# Fitting a nanobody to dihydroneopterin aldolase

How does a binder grip a surface that mixes polar, charged and aromatic side chains? This site on 7,8-dihydroneopterin aldolase from Cyanophyceae offers helices bearing glutamines and arginines, beside tyrosines and a tryptophan. Polar groups that give up water need new partners, while rings offer surfaces to pack against.

Target: MDELVVRGIRAYGYTGFFDAEQELGQWFEVDMRVWVDLQPAGTSDQLGDTLDYSQAVQVVQTGIRQSRFRTIERLAADLCDRLFQHFPSLSELELTLRKLAPPIPDFSGDVSLVLRRSRP

Starting nanobody: QVKLQESGGGLVQPGESLTLSCAVSVRLSIFNDAGWYRQAPGKQREMVASINSNRIAIYLDSVKGRFTVSRDNTKNTVKLQMNSLKPEDTAIYYCNAIRETSEGVDHYWGQGTQVTVSS

Computed backbone of the complex, before any changes:
Amino acid sequence: MDELVVRGIRAYGYTGFFDAEQELGQWFEVDMRVWVDLQPAGTSDQLGDTLDYSQAVQVVQTGIRQSRFRTIERLAADLCDRLFQHFPSLSELELTLRKLAPPIPDFSGDVSLVLRRSRP
Amino acid sequence: QVKLQESGGGLVQPGESLTLSCAVSVRLSIFNDAGWYRQAPGKQREMVASINSNRIAIYLDSVKGRFTVSRDNTKNTVKLQMNSLKPEDTAIYYCNAIRETSEGVDHYWGQGTQVTVSS
């Protein structure tokens, strides 16, 4: 099963546990690794037979902007669901969701979640 | 200053279709996303459909295949084609637009239009 990797998907969103996070928002970054059934694409030189990663990026961006969850776990799950709904050929997905400015005093790093899902 | 005005709501029978339209008072192209939310009595407002500036759309699972969102940047309108309507689609439908800025994301809302599907 072939693997596609997309890194650095950014969008501003309002998912967060604290009220201040939900009021002010923050930048989120997503990396994803997708596994697709490429049997048709492996026998065809057609863009329509493979996953269009530009659409995947935009689904994630719109999903981040349109959501307001309390946890990044819920946001990551929602993004995975949207990707499976949008791409019938998608078999497995690993999604890494990062908060780029977590509201933690004297902390300059990020907080990330890695979520793996198979098509139900 | 930014105003969104919905139209096209009404009372219909199950299985019928409606087209909602949203007129936007400014250039629609300034918005990253535009679309539709709905709120039934006693329920939270939920996203129904959203379409970005490149016409990539996302949908609520229960309406996928029945509803189609579109945007016309020339006419500054956002439309929701609702086919195969069911009583559970009864709600106030709100037009929504999102503009991402350096300071965050701004949401703009219409006043809402009632859609009622008789049971």

All structures and binding effects here are computed, not measured. Numbering runs sequentially along each chain, without an antibody scheme. Every mutation is in the binder, and each mutant is built on, and compared with, the running best.

## I98Q

Problem: Does I98Q, in CDR3, leave binding intact?

Solution: No, it is predicted to impair binding. Ile98 packs against target Arg65, whereas the glutamine mutant cannot be placed reliably. Arginine's hydrocarbon stem may prefer a nonpolar neighbour. Ile98 stays.

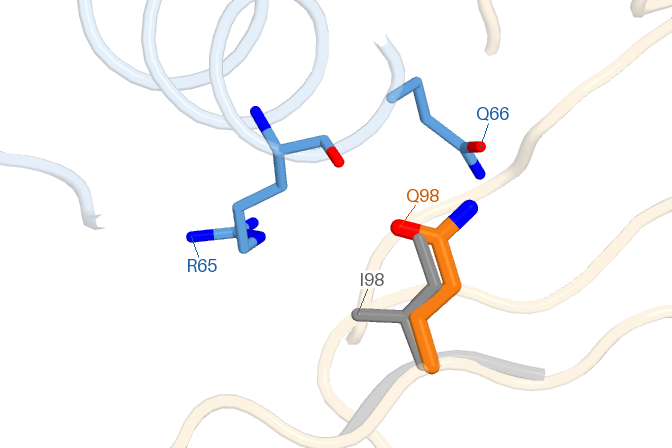
I98Q overlaid on the earlier pose near target Arg65 and Gln66, with the old side chain gray, the new orange and target residues blue. Only one of the repeated predictions is pictured each time, with dashes for its possible hydrogen bonds; some don't hold up in repeat predictions, and the text doesn't count them.

## V105A

Problem: Predict the effect of V105A, in CDR3, on complex formation.

Solution: Complex formation is predicted to be favoured. Alanine gives up valine's packing on target Tyr14 but keeps the packing on Tyr12 and the backbone hydrogen bond to Tyr14. Binder Glu100 also gains contact with target Ala11, so the smaller side chain may let the loop settle. V105A is carried forward.

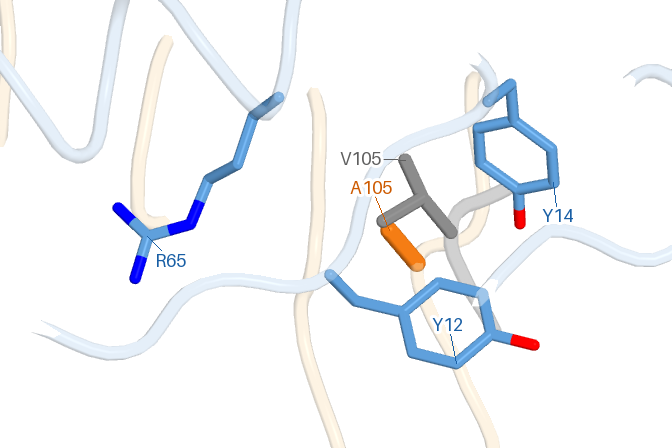
V105A with target Tyr12, Tyr14 and Arg65.

## S50R

Problem: Would S50R, in CDR2, compromise the binder's hold?

Solution: Yes, severely, by prediction. Ser50 hydrogen-bonds to target Gln66, while the arginine mutant has no dependable pose. A long, charged side chain probably cannot fit where the small hydroxyl sits. Ser50 stays.

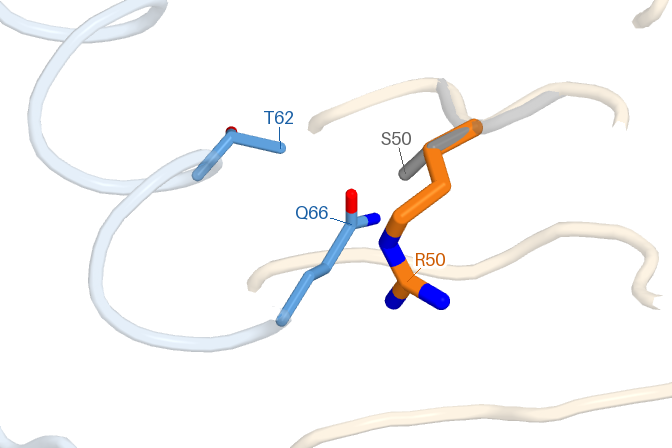
S50R overlaid on the earlier pose, with target Thr62 and Gln66.

## Y59H

Problem: Does Y59H, in CDR2, make a better binder than the running best?

Solution: No, the predicted binding is poorer. Tyr59 only grazes target Gln85, and histidine makes no consistent contact. Binder Asp33 and Ile98 lose packing on target Thr62 and Gln66 respectively, so tyrosine may support the interface indirectly. It is retained.

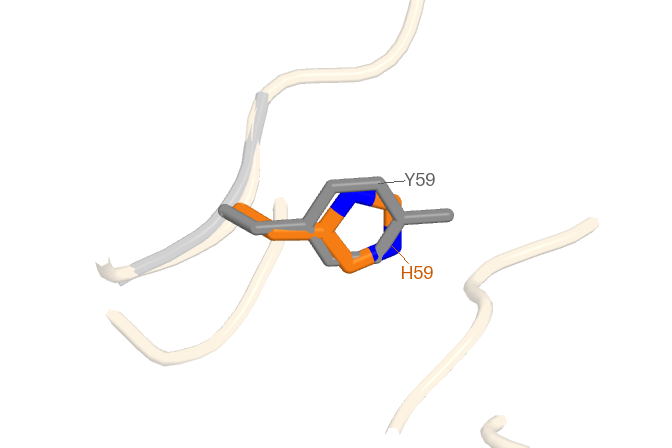
Y59H, with the old binder overlaid on the new pose and no target residue close enough to draw.

## D33R

Problem: Does binding survive D33R, in CDR1?

Solution: It is predicted to suffer greatly. Asp33 packs on and hydrogen-bonds to target Thr62, and forms a salt bridge with Arg65. The mutant yields no trustworthy pose, plausibly because a bulky positive group replaces Arg65's negative partner. Asp33 stays.

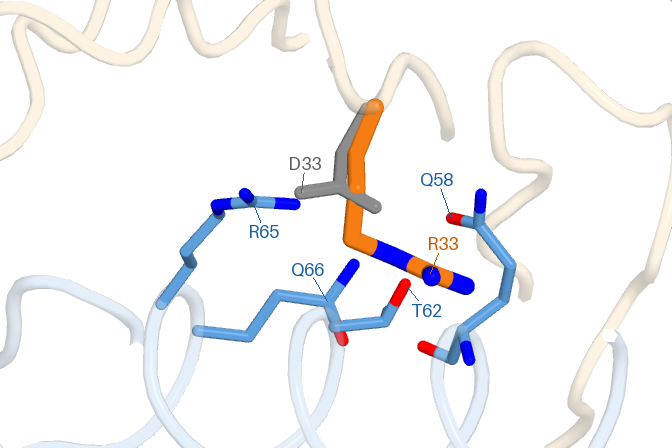
D33R overlaid on the earlier pose, with target Gln58, Thr62, Arg65 and Gln66.

## D33F+S50M

Problem: How should D33F+S50M, spanning CDR1 and CDR2, affect complex formation?

Solution: It is predicted to be strongly disfavoured, and no reliable pose emerges. These larger, nonpolar side chains cannot reproduce the polar bonds from Asp33 to target Thr62 and Arg65, or from Ser50 to Gln66. Their separate effects are unknown, and neither is kept.

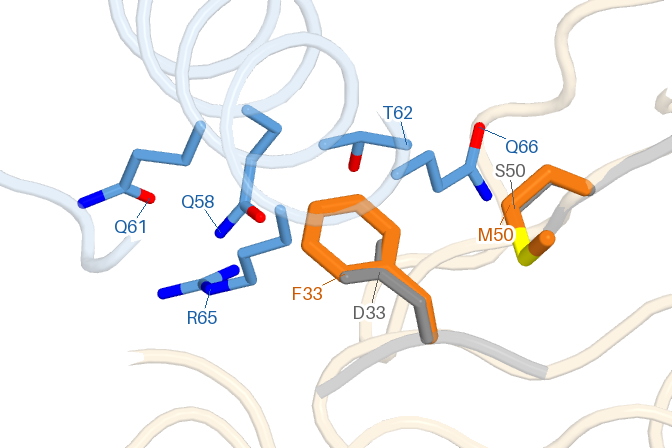
D33F+S50M overlaid on the earlier pose, with target Gln58, Gln61, Thr62, Arg65 and Gln66.

## N52R

Problem: Is N52R, in CDR2, likely to loosen the hold?

Solution: Yes, a large loss is predicted. Asn52 rests against target Gln58 and hydrogen-bonds to it, but with arginine the pose becomes uncertain. A short amide probably fits against this helix where a long cation does not. Asn52 stays.

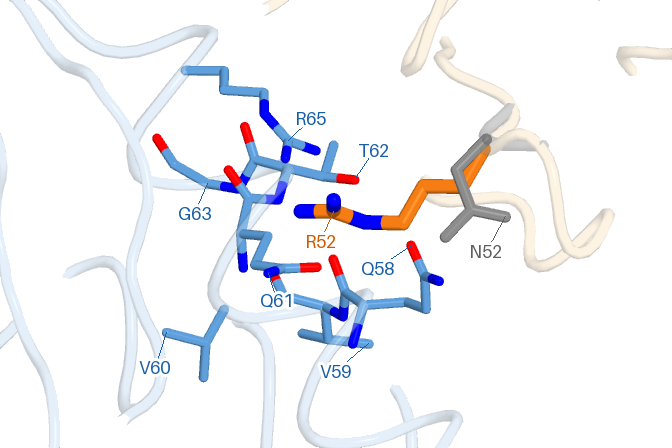
N52R overlaid on the earlier pose, with target residues including Gln58, Thr62 and Arg65.

## S50Q

Problem: Does S50Q, in CDR2, outperform the running best?

Solution: No, its predicted binding is far poorer. Serine's hydrogen bond to target Gln66 gives way to a complex that cannot be modelled with confidence. Glutamine is neutral and can hydrogen-bond, which suggests that size matters here. Ser50 stays.

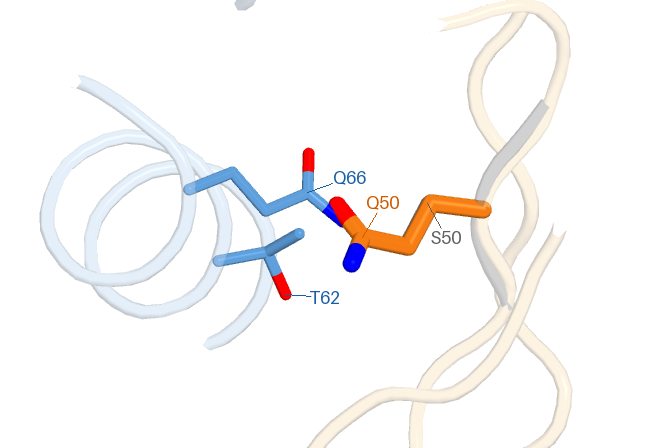
S50Q overlaid on the earlier pose, with target Thr62 and Gln66.

## E103D+G104R

Problem: Does E103D+G104R, in CDR3, leave binding intact?

Solution: Yes, and it is predicted to improve it greatly. Glu103 has no stable contact, whereas Asp103 makes a backbone hydrogen bond to target Tyr12. Arg104, like glycine, merely brushes Tyr12 and Tyr14.

Elsewhere, binder Ile56 gains packing on target Ser54, and Ile58 on target Gln58 and His86. Binder Asn32 loses contact with target Arg65, and Asp33 with Thr62. The loop may adopt a more suitable shape, but neither mutation can take the credit alone. Both are carried forward.

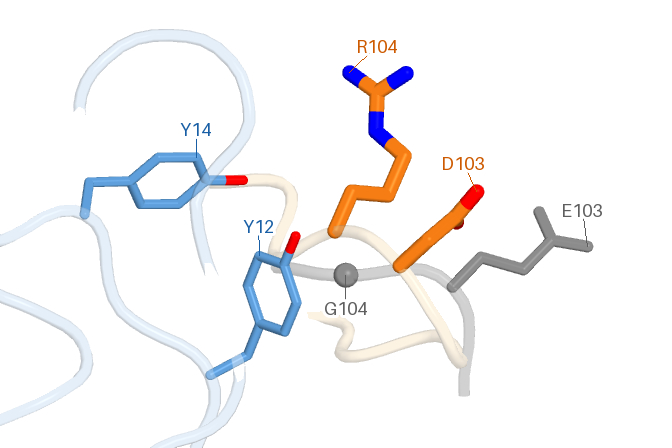
E103D+G104R with target Tyr12 and Tyr14.

## R104L

Problem: Predict the effect of R104L, in CDR3, on complex formation.

Solution: Complex formation is predicted to be disfavoured. Leucine packs on target Tyr12, which arginine only skims, and the lost Asn32 and Asp33 contacts return. However, binder Asn52, Ile56 and Ile58 each lose some packing on the target helix. Added nonpolar contact apparently does not compensate, so Arg104 stays.

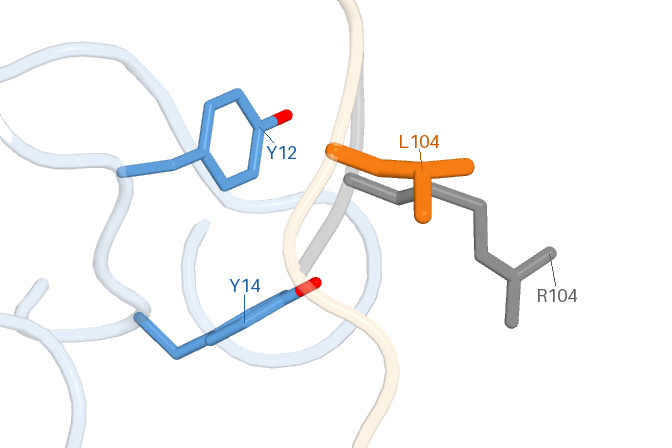
R104L with target Tyr12 and Tyr14.

## I58Q

Problem: Would I58Q, in CDR2, compromise the hold?

Solution: Unlikely; the hold is predicted to tighten greatly. Isoleucine packs on target Gln55, Gln58, Val59 and His86. The new glutamine packs on Val59 and Thr62 and hydrogen-bonds to Arg82, so it probably suits this mixed patch by combining a hydrocarbon stem with a polar tip.

Binder Asn32 and Asp33 regain their contacts with target Arg65 and Thr62. Binder Tyr37 lets go of target Gln66, and Asn52 loses its packing on target Gln58. I58Q is carried forward.

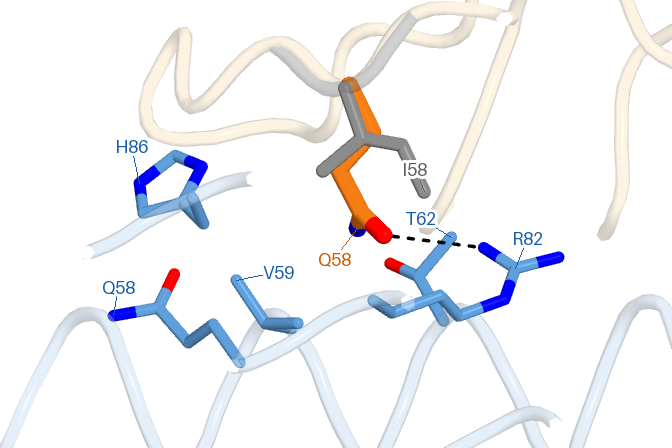
I58Q, with the old binder overlaid on the new pose, beside target Gln58, Val59, Thr62, Arg82 and His86.

## N54Q

Problem: Is N54Q, in CDR2, an advance on the running best?

Solution: No, the two are predicted to be on par. The longer amide keeps asparagine's packing on target Gln58 but loses the hydrogen bond, which therefore seems to contribute little. Asn54 stays.

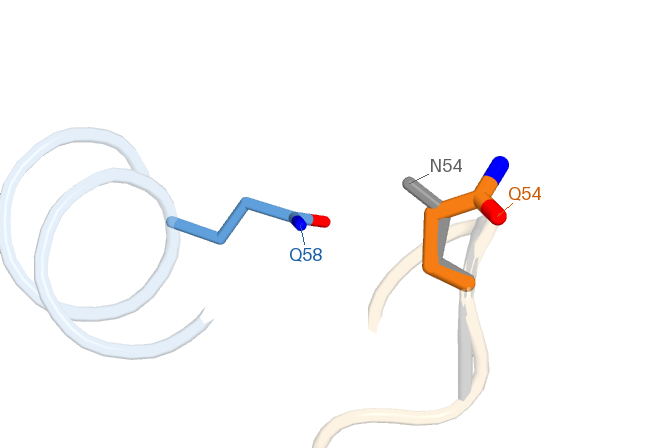
N54Q with target Gln58.

## E100V+D103Y

Problem: Does E100V+D103Y, in CDR3, preserve binding?

Solution: No, it is predicted to impair it severely. Glu100 forms a salt bridge with target Arg65, hydrogen-bonds to the Tyr12 backbone and packs on Tyr12, Trp27 and Arg65. Valine keeps only the Arg65 packing. Tyr103 loses aspartate's backbone bond to target Tyr12 and just skims Tyr12 and Trp27.

Binder Ser102 also loses its backbone bond to target Trp27, and Asn32 its packing on Arg65. Dismantling this network probably explains the drop, though the blame cannot be divided. Neither mutation is kept.

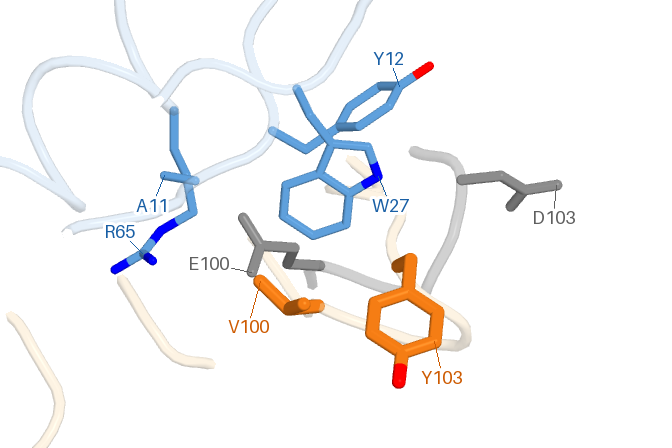
E100V+D103Y with target Ala11, Tyr12, Trp27 and Arg65.

## D103N

Problem: What should D103N, in CDR3, do to complex formation?

Solution: It is predicted to leave it essentially unaffected. Both residues hydrogen-bond to target Tyr12 through their backbone, so the negative charge appears unnecessary. Asp103 stays.

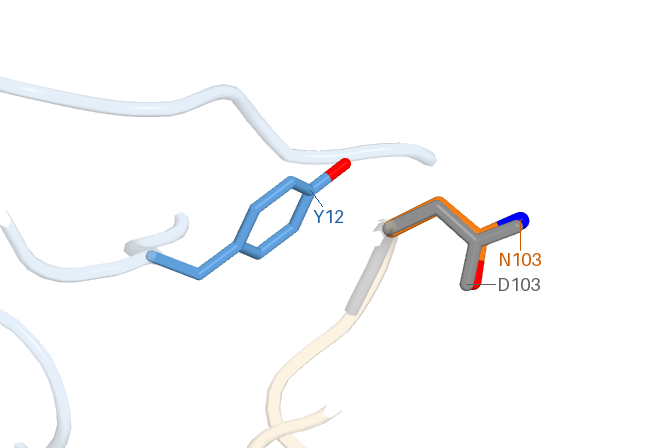
D103N with target Tyr12.

## R104K

Problem: Would R104K, in CDR3, weaken the hold?

Solution: Unlikely; the predicted hold stays about the same. Lysine, like arginine, only brushes target Tyr12 and Tyr14. Given the leucine result, a long, positive side chain seems preferred, although the direct contacts do not show why. Arg104 stays.

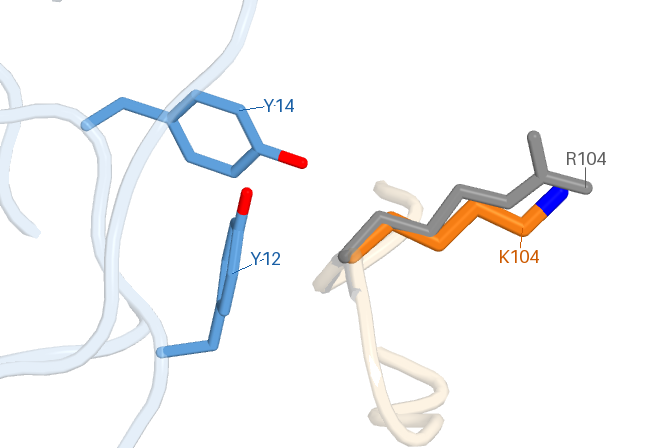
R104K with target Tyr12 and Tyr14.

## S50P

Problem: Does S50P, in CDR2, give a better binder than the running best?

Solution: No, it is predicted to be far poorer. Proline packs on target Thr62 and Gln66, and binder Met47 gains packing on Gln66 and Arg82, but serine's hydrogen bond to Gln66 disappears. Proline may also strain the backbone. Taken together, the mutants at this position suggest a need for both small size and a hydroxyl. Ser50 stays.

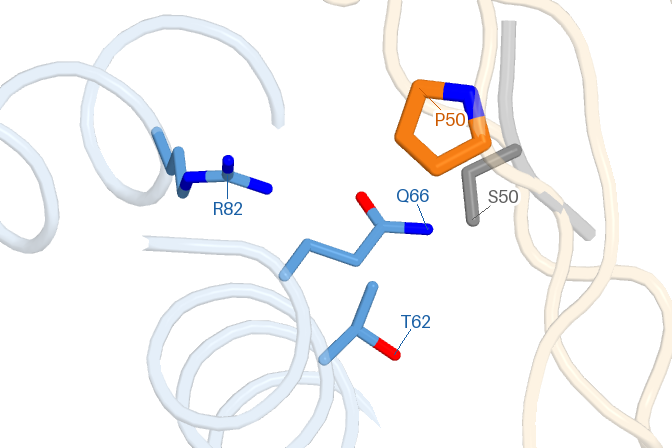
S50P with target Thr62, Gln66 and Arg82.

## The final design

The overall best carries I58Q+E103D+G104R+V105A. Its interface is modelled with confidence, and its predicted binding is far better than the starting nanobody's.

Final sequence: QVKLQESGGGLVQPGESLTLSCAVSVRLSIFNDAGWYRQAPGKQREMVASINSNRIAQYLDSVKGRFTVSRDNTKNTVKLQMNSLKPEDTAIYYCNAIRETSDRADHYWGQGTQVTVSS

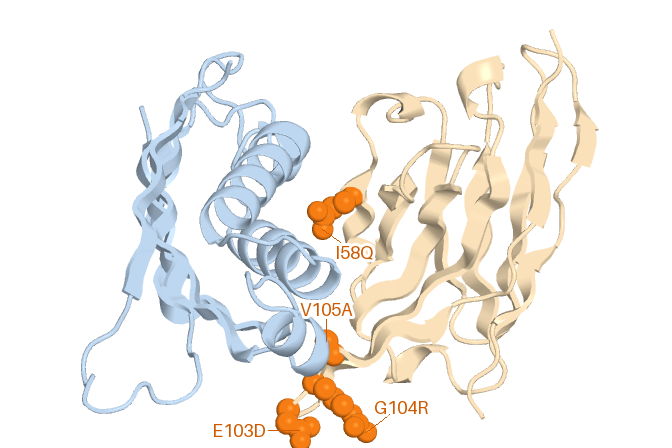
The final complex, with the target pale blue, the binder pale orange and side chains that differ from the start as orange spheres.

## What this target wants

Around target Arg65, the predictions favour the binder's acidic Asp33 and Glu100, with nonpolar Ile98 alongside, although Glu100 is only tested in a double mutant. Along the helices, they favour small, polar Ser50 facing target Gln66, a short amide at binder position 52 facing target Gln58, and glutamine at binder position 58 reaching target Arg82. Binder Tyr59 is worth keeping, and position 54 accepts either amide.

Near target Tyr12, Tyr14 and Trp27, the predictions favour backbone hydrogen bonds from CDR3, with aspartate or asparagine at 103, arginine or lysine at 104, and alanine at 105. They argue against bulk at binder positions 33, 50 and 52, proline at 50, and exchanging polar or charged residues for nonpolar ones merely to gain packing.